Researcher: The target is the cation:proton antiporter regulatory subunit from an Actinomycetes bacterium, possibly just one domain of it.

Target sequence: MSVHEEELPGIGRKFELVVGKGERIDVVIHHSGRRDLYVFERNAEDPSTVLKFTDDQARRLGAVLSGAYFKPAVVEEIEALIGEFALDWITLTEESPATGRSLAKLQVRKRTQMSVIAIVRTGATITAPDPDEVLRAGDRLVAVGPQQHFNGFLSFMLG

Starting minibinder: SELNKLFIKLIIKFVKILNEFEEKPLSPEQLEEVIEFIENQDPDKPAEEIIEEVADFLPQFFNMSKEQLIKQFTNLYKNMKEFKEDQ

This is the structural model for those sequences.
């Protein structure tokens, strides 16, 4: 999961998150410190809700969301581990630097700290792929490893 | 064990990823059935037993053999365990 960021010249910065089942939240942080929050239903072009925050109100909401006041005990240890361990995927294209090479040739685990555990192709899934397996355009690579390294893995494999 | 609780959650996430890639994804009811089966695995069993039961169950829903699934989940478990040991 990533936060998409966009600069809004003269205004501030916009951040977009996908939440729930495809809903989106856009947050515009103005240079003044105000925040505008836009909620979009799945596939909607217009927001269903717009909320405006002062800087102080936004920071208070952030503290509540981050668990500063209450952290559910039953989830804390396991959810922290899940959040630190990535299990996610990428799709190769013809332009991807990794296309046409093997996992071994690329030294994916050594260079990225991520391991490719499956390759999904049309009509087939290659489980626990052999390091010599040659990657192809259109392959969906399922990878595991430290969450902090996933963006580096994505950049290394897709360019 | 706590490690096996994490493993069970990772198996579920992997299955959801596979379902996203299917030309004919499972219905919501079928996917819920699969997730429930995996969620109900006993985390106090050896991981090998959890893998065996899940790998025996999943081929009726996905085009993967029991042997492929055992290999897949054994590899997932190994990667998860190595990550935990490095902490």
């Amino acid at each position: 999961m990533s936060v998409h960021e966009e600069e809004l010249p003269g205004i501030g910065r916009k951040f977009e998150l996908v939440v729930g089942k495809g809903e989106r939240i856009d947050v515009v942080i103005h240079h003044s410190g105000r925040r505008d929050l836009y909620v979009f239903e799945r596939n909607a072009e217009d927001p269903s809700t717009v909320l405006k925050f002062t800087d102080d109100q936004a920071r208070r909401l952030g503290a509540v969301l981050s668990g500063a006041y209450f952290k559910p005990a039953v989830v804390e240890e396991i959810e922290a581990l899940i959040g630190e361990f990535a299990l996610d995927w990428i799709t190769l294209t013809e332009e991807s630097p990794a296309t046409g090479r093997s996992l071994a040739k690329l030294q994916v685990r050594k260079r990225t700290q991520m391991s490719v555990i499956a390759i999904v192709r049309t009509g087939a899934t290659i489980t626990a792929p052999d390091p010599d397996e040659v990657l192809r355009a259109g392959d969906r690579l399922v990878a595991v490893g430290p969450q902090q390294h996933f963006n580096g893995f994505l950049s290394f494999m897709l360019g | 064990s706590e490690l096996n609780k994490l493993f069970i959650k990772l198996i579920i996430k992997f299955v959801k990823i596979l379902n996203e890639f299917e030309e004919k994804p499972l219905s919501p009811e079928q996917l819920e059935e699969v997730i429930e089966f995996i969620e109900n695995q006993d985390p106090d069993k050896p991981a090998e037993e959890i893998i065996e039961e899940v790998a025996d169950f999943l081929p009726q829903f996905f085009n993967m053999s029991k042997e492929q699934l055992i290999k897949q989940f054994t590899n997932l478990y190994k990667n998860m365990k190595e990550f935990k040991e490095d902490q």

Modeller: All structures and effects here come from comparing computed models, not from measurements.

Researcher: Good or bad for predicted binding: Glu2Ile in the binder?

Modeller: Good. At the start of the binder's first helix, Glu2 only grazes the target's Ile78. Isoleucine settles against Val74, Glu77 and Ile78 on a target helix, and this largely greasy patch probably suits a hydrocarbon side chain better than a charged one. This mutant becomes the template for further changes.

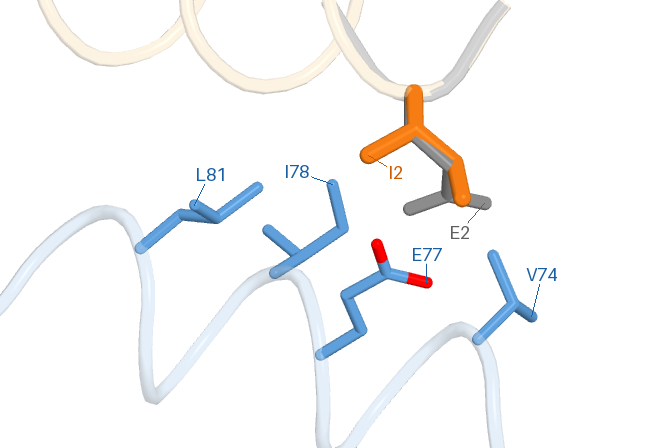
Glu2Ile near target Val74, Glu77 and Ile78, with the old binder overlaid on the new pose, the old side chain gray, the new one orange and target residues blue. Throughout, dashed lines are the polar contacts of just the one model drawn; a bond that most other predictions lack is treated as absent in the text.

Researcher: Quick sanity check on Phe21Tyr: predicted gain, loss, or wash?

Modeller: Loss. Late in the first helix, Phe21 rests on the target's strand residues Trp89, Val120 and Arg140. Tyrosine keeps only Arg140, perhaps because its hydroxyl is hard to accommodate in that mostly nonpolar spot. Phe21 stays.

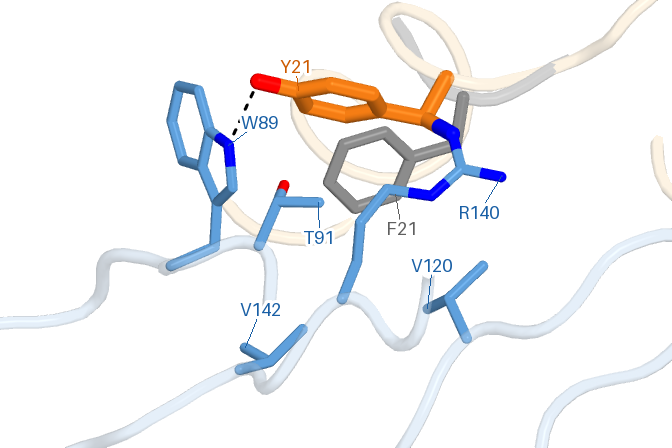
Phe21Tyr beside target Trp89, Val120 and Arg140.

Researcher: If the template acquires Leu6Phe, which way would predicted binding move?

Modeller: Upward, most likely. Both side chains reach from the first helix to the target's Leu81, Ile82 and Phe85, so the larger ring may simply fill that hydrophobic surface better. Nearby, the binder's Lys13 picks up a hydrogen bond to the target's Leu87 backbone. Phe6 joins the template.

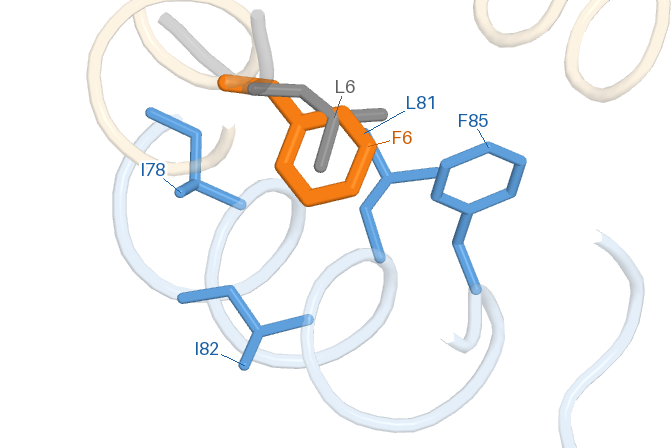
Leu6Phe beside target Leu81, Ile82 and Phe85.

Researcher: Are Lys5Arg, Glu20Gln and Glu36Asp together good or bad in the model?

Modeller: Neither. In the first helix, Arg5 leans on the target's Ile78 as lysine does, and Gln20 makes fuller contact with the target's Trp89. In the second, Asp36 trades a faint touch on the target's Val18 for a hydrogen bond to its Met1 backbone. These conservative swaps bring no net benefit, and none is kept.

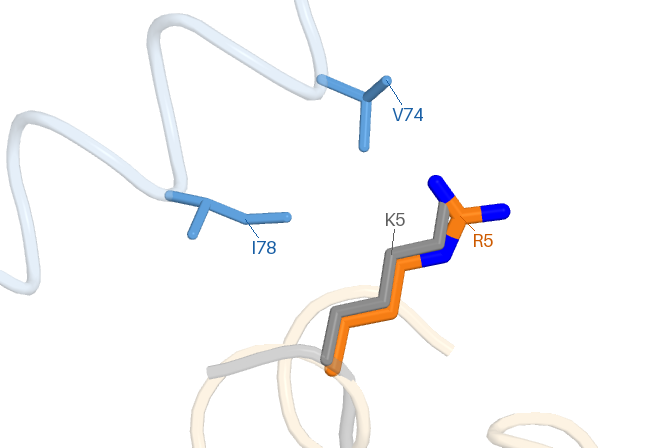
Lys5Arg near target Val74 and Ile78.

Researcher: Is Met64Gln an expected gain, loss, or wash?

Modeller: A loss. Met64, in a binder loop, lies against the target's Thr125. Glutamine shifts to the target's Ile126 without forming a hydrogen bond, while the binder's Gln68 loses its bond to the Thr125 backbone. In this setting the amide seems to lack a polar partner, and the template keeps methionine.

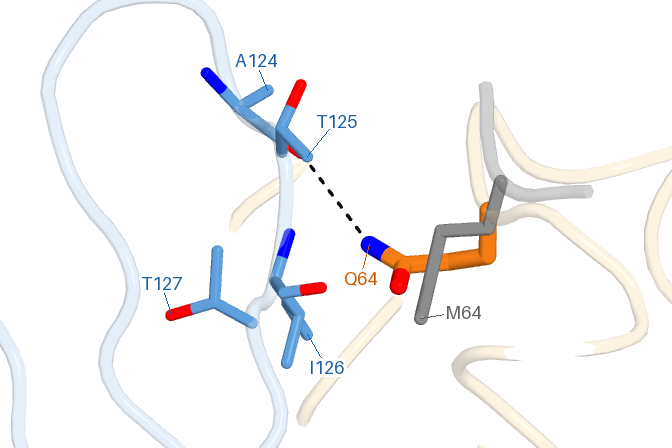
Met64Gln beside target Thr125, Ile126 and Thr127.

Researcher: Suppose the template takes on Glu85Asp. Where would modelled binding go?

Modeller: Probably nowhere. This position, at the end of the binder's fourth helix, has no lasting contact with the target as either acid, so shortening it plausibly matters little. The template is unchanged.

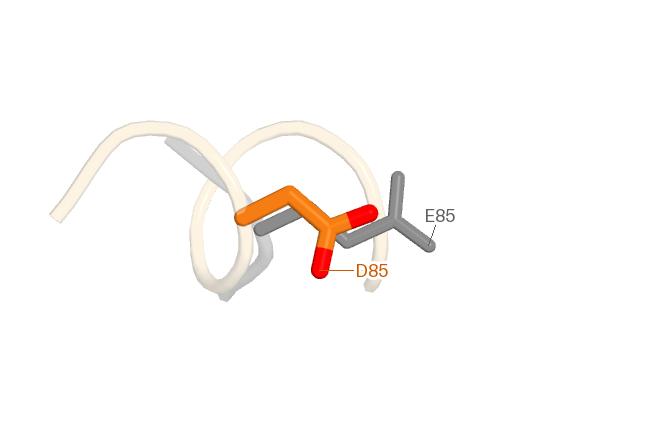
Glu85Asp, with no target residue close enough to draw.

Researcher: Good or bad for predicted binding: Lys13Arg, Gln72Tyr and Glu82Tyr?

Modeller: Very bad. Arg13 keeps lysine's contacts with the target's Leu87 and adds a salt bridge to its Asp88. In the fourth helix, though, Tyr72 replaces a hydrogen bond to the target's Ile117 backbone with packing on Ile117 and Ala118, and Tyr82 gives up the salt bridge to the target's Arg109. Those lost polar links may contribute, but the three effects cannot be separated. All are dropped.

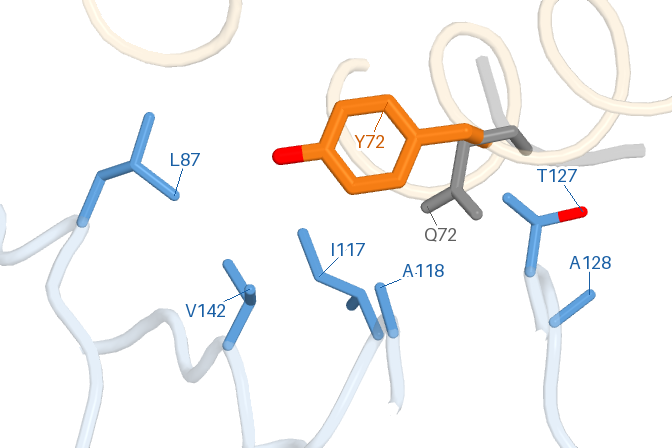
Gln72Tyr beside target Ile117, Ala118 and Thr127.

Researcher: Quick check on Phe21Lys, Asn40His and Gln72Met: computed gain, loss, or wash?

Modeller: A large loss. Lys21 leaves the target's Trp89 and Val120 and puts a positive charge beside its Arg140, a likely source of repulsion. Met72 still touches the target's Thr127 but lacks the bond to its Ile117 backbone. His40, in the second helix, loses a marginal contact with the target's Gly20. Lysine is a reasonable suspect, though it is not isolated. The template stands.

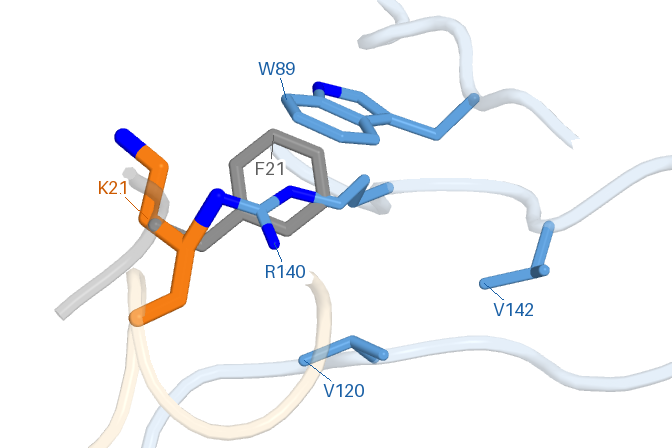
Phe21Lys beside target Trp89, Val120 and Arg140.

Researcher: If the template acquires Lys9Ala, Phe21Leu and Met64Gln, which way would the prediction move?

Modeller: Upward, most likely. Ala9 retreats from the target's Ile78 and Ile82, while Leu21 preserves the packing on its Trp89, Val120 and Arg140. This time Gln64 hydrogen bonds to the target's Thr125 backbone and Thr127. Further bonds run from the binder's Glu22, Gln68 and Gln72 to the target's Thr125, Thr127 backbone and Ala128 backbone, respectively.

Met64Gln alone is unfavorable, so its companions may let the binder sit where the amide finds partners. No single change gets the credit, and all three enter the template.

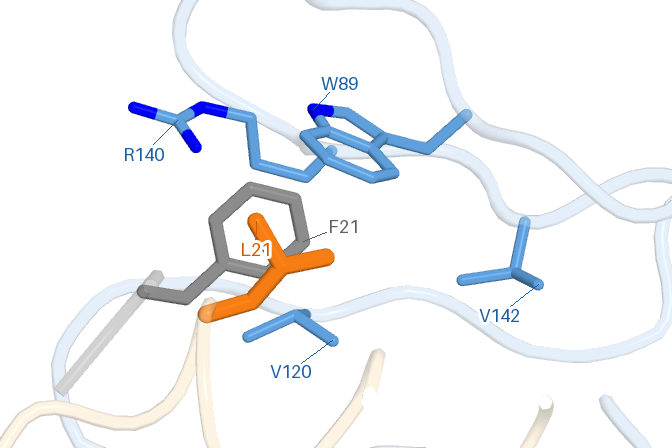
Phe21Leu beside target Trp89, Val120 and Arg140.

Researcher: Are Lys13Ala, Gln64Asp and Glu82Asp good or bad for expected binding?

Modeller: Very bad. Ala13 scarcely reaches the target's Leu87, Asp64 loses the bonds to its Thr125 and Thr127, and Asp82 no longer pairs with its Arg109. Each side chain is shorter, so lost reach is a plausible common cause, even where the charge is preserved. None is kept.

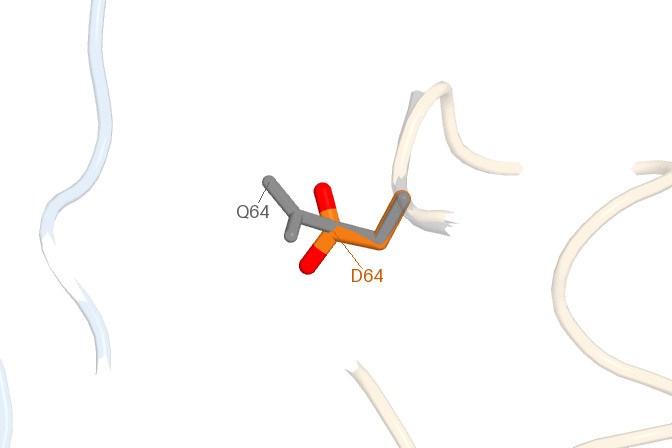
Gln64Asp, with the old binder overlaid on the new pose and no target residue close enough to draw.

Researcher: And Ile2Phe, Leu21Tyr and Gln72Glu: predicted gain, loss, or wash?

Modeller: A large loss. Ile2 by now touches only the target's Glu77, and phenylalanine adds Val74, Ile78 and Leu81. But Tyr21 again lets go of the target's Val120, and Glu72 keeps the bond to its Ala128 backbone while losing the one to Ile117. Tyrosine's earlier showing makes it a suspect, without clearing the others. The template stays as it is.

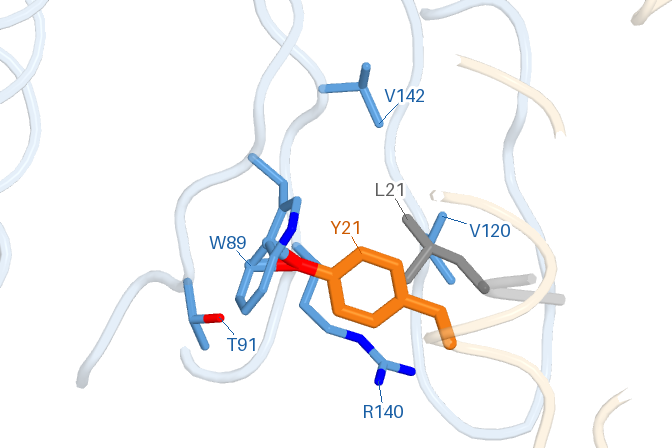
Leu21Tyr beside target Trp89, Val120 and Arg140.

Researcher: Suppose the template reverts with Phe6Leu. Which way would modelled binding go?

Modeller: Downward, most likely. Leucine still meets the target's Leu81, Ile82 and Phe85, but farther off, the binder's Gln64 and Gln68 lose their bonds to the target backbone. Phenylalanine now wins in both directions, which suggests that its bulk helps seat the helix. Phe6 stays.

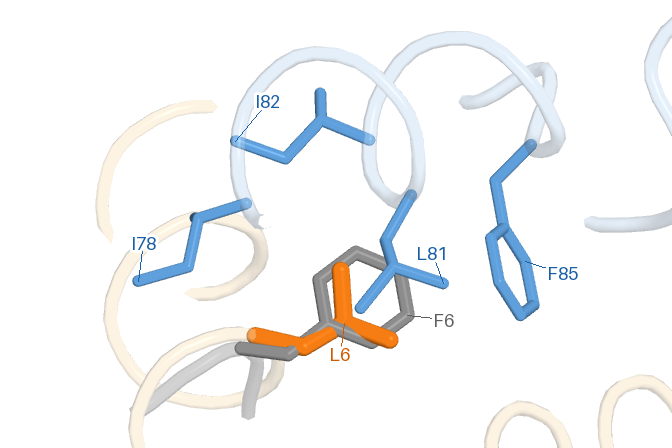
Phe6Leu beside target Leu81, Ile82 and Phe85.

Researcher: Good or bad in the prediction: Gln72Leu?

Modeller: Neither. Leucine gives up the hydrogen bonds to the target's Ile117 and Ala128 backbones and lies against Ile117 and Thr127. Hydrophobic contact may compensate. So those bonds look replaceable, which cautions against blaming the earlier combined losses on them alone. The template keeps glutamine.

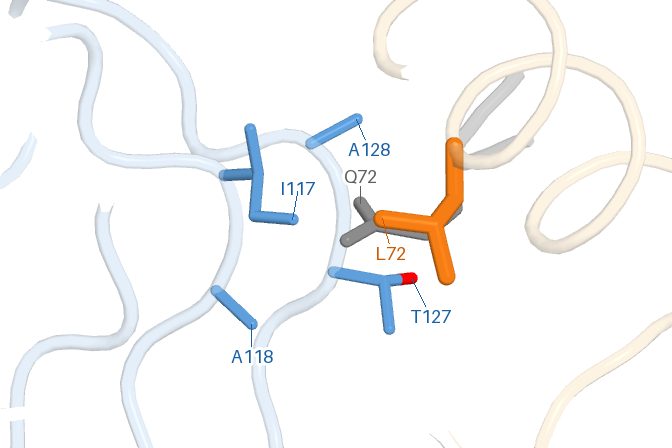
Gln72Leu beside target Ile117, Thr127 and Ala128.

Researcher: Quick sanity check on Lys13Ser: computed gain, loss, or wash?

Modeller: A large loss. From the middle of the first helix, Lys13 lies across the target's Leu87, which serine hardly reaches. Lysine's long hydrocarbon stem probably provides that packing, and serine is also less suited to a helix. The same shortfall could contribute in the mutant containing Ala13. Lysine stays.

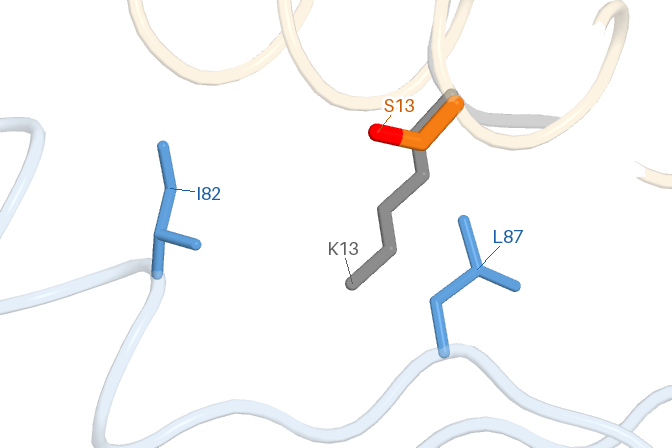
Lys13Ser near target Ile82 and Leu87.

Researcher: If the template acquires Ile2Val, Ile17Tyr and Glu22Asp, where would predicted binding move?

Modeller: Sharply downward, most likely. Val2 touches the target's Val74 as well as Glu77. Tyr17, in the first helix, keeps the target's Leu87 and Trp89, adds Asp88 and bonds to the Leu87 backbone, but leaves Val142. Asp22, in the following loop, loses the bond to the target's Thr125, and the binder's Gln64 and Gln68 lose backbone bonds too. A bulky ring or a shortened acid might unsettle this region, but neither is isolated. All three are dropped.

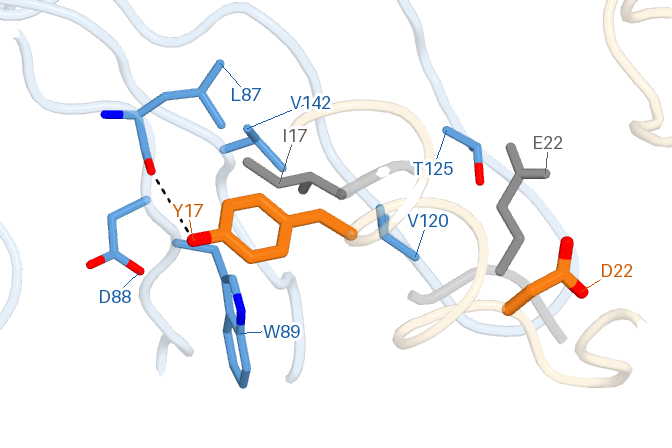
Ile17Tyr and Glu22Asp near target Leu87, Trp89, Thr125 and Val142.

Researcher: Is Leu10Val good or bad for expected binding?

Modeller: Bad. Both residues reach from the first helix to the target's Phe85, so the local contacts do not explain it. Valine is smaller and less comfortable in a helix, and the binder's Glu22 and Gln68 lose hydrogen bonds, perhaps through a small shift. Leucine stays.

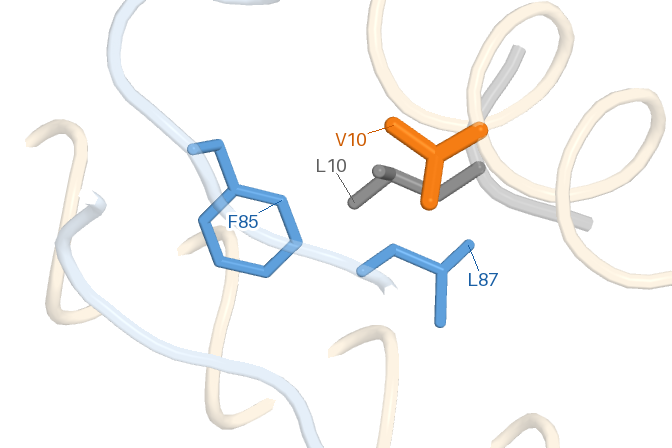
Leu10Val beside target Phe85 and Leu87.

Researcher: Which design comes out best overall?

Modeller: The template carrying Glu2Ile, Leu6Phe, Lys9Ala, Phe21Leu and Met64Gln. It is predicted to bind far better than the starting design, with a confidently modelled interface.

Final sequence: SILNKFFIALIIKFVKILNELEEKPLSPEQLEEVIEFIENQDPDKPAEEIIEEVADFLPQFFNQSKEQLIKQFTNLYKNMKEFKEDQ

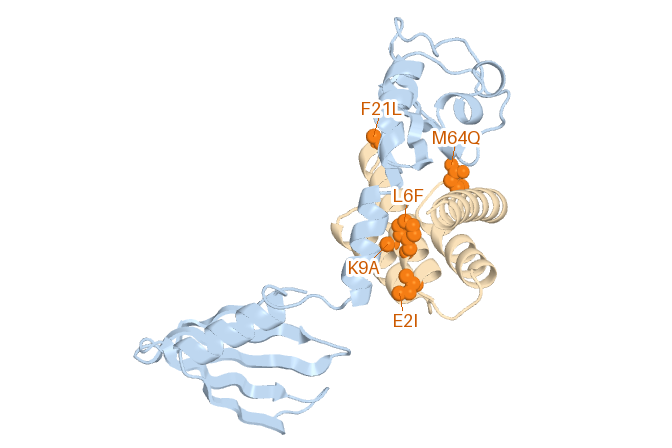
The final complex, with the target pale blue, the binder pale orange and side chains that differ from the start as orange spheres.

Researcher: What does this target want from a binder?

Modeller: The predictions favor a largely hydrophobic face along the binder's first helix. Ile2 and Phe6 meet the target helix around Glu77, Leu81 and Ile82, and Leu10 meets its Phe85. Phe14, Ile17 and Leu21 cover the target's strands around Leu87, Trp89, Val120 and Val142. Binder position 13 appears to need a long side chain such as lysine.

They also favor polar groups with enough reach. The binder's Glu22, Gln64 and Gln68 bond to the target's Thr125 and Thr127, although Gln64 appears in an improved design only alongside Ala9 and Leu21. In the fourth helix, position 72 accepts glutamine or leucine, Asn79 bonds to the target's Ser115, Glu82 pairs with its Arg109, and Phe83 rests on its Phe85 and Pro146.

The predictions argue against smaller residues at binder positions 6, 10 and 13, and against tyrosine at 21. Less certainly, since the evidence comes from combined changes, they disfavor lysine at 21, tyrosine at 17 and aspartate at 22, 64 or 82.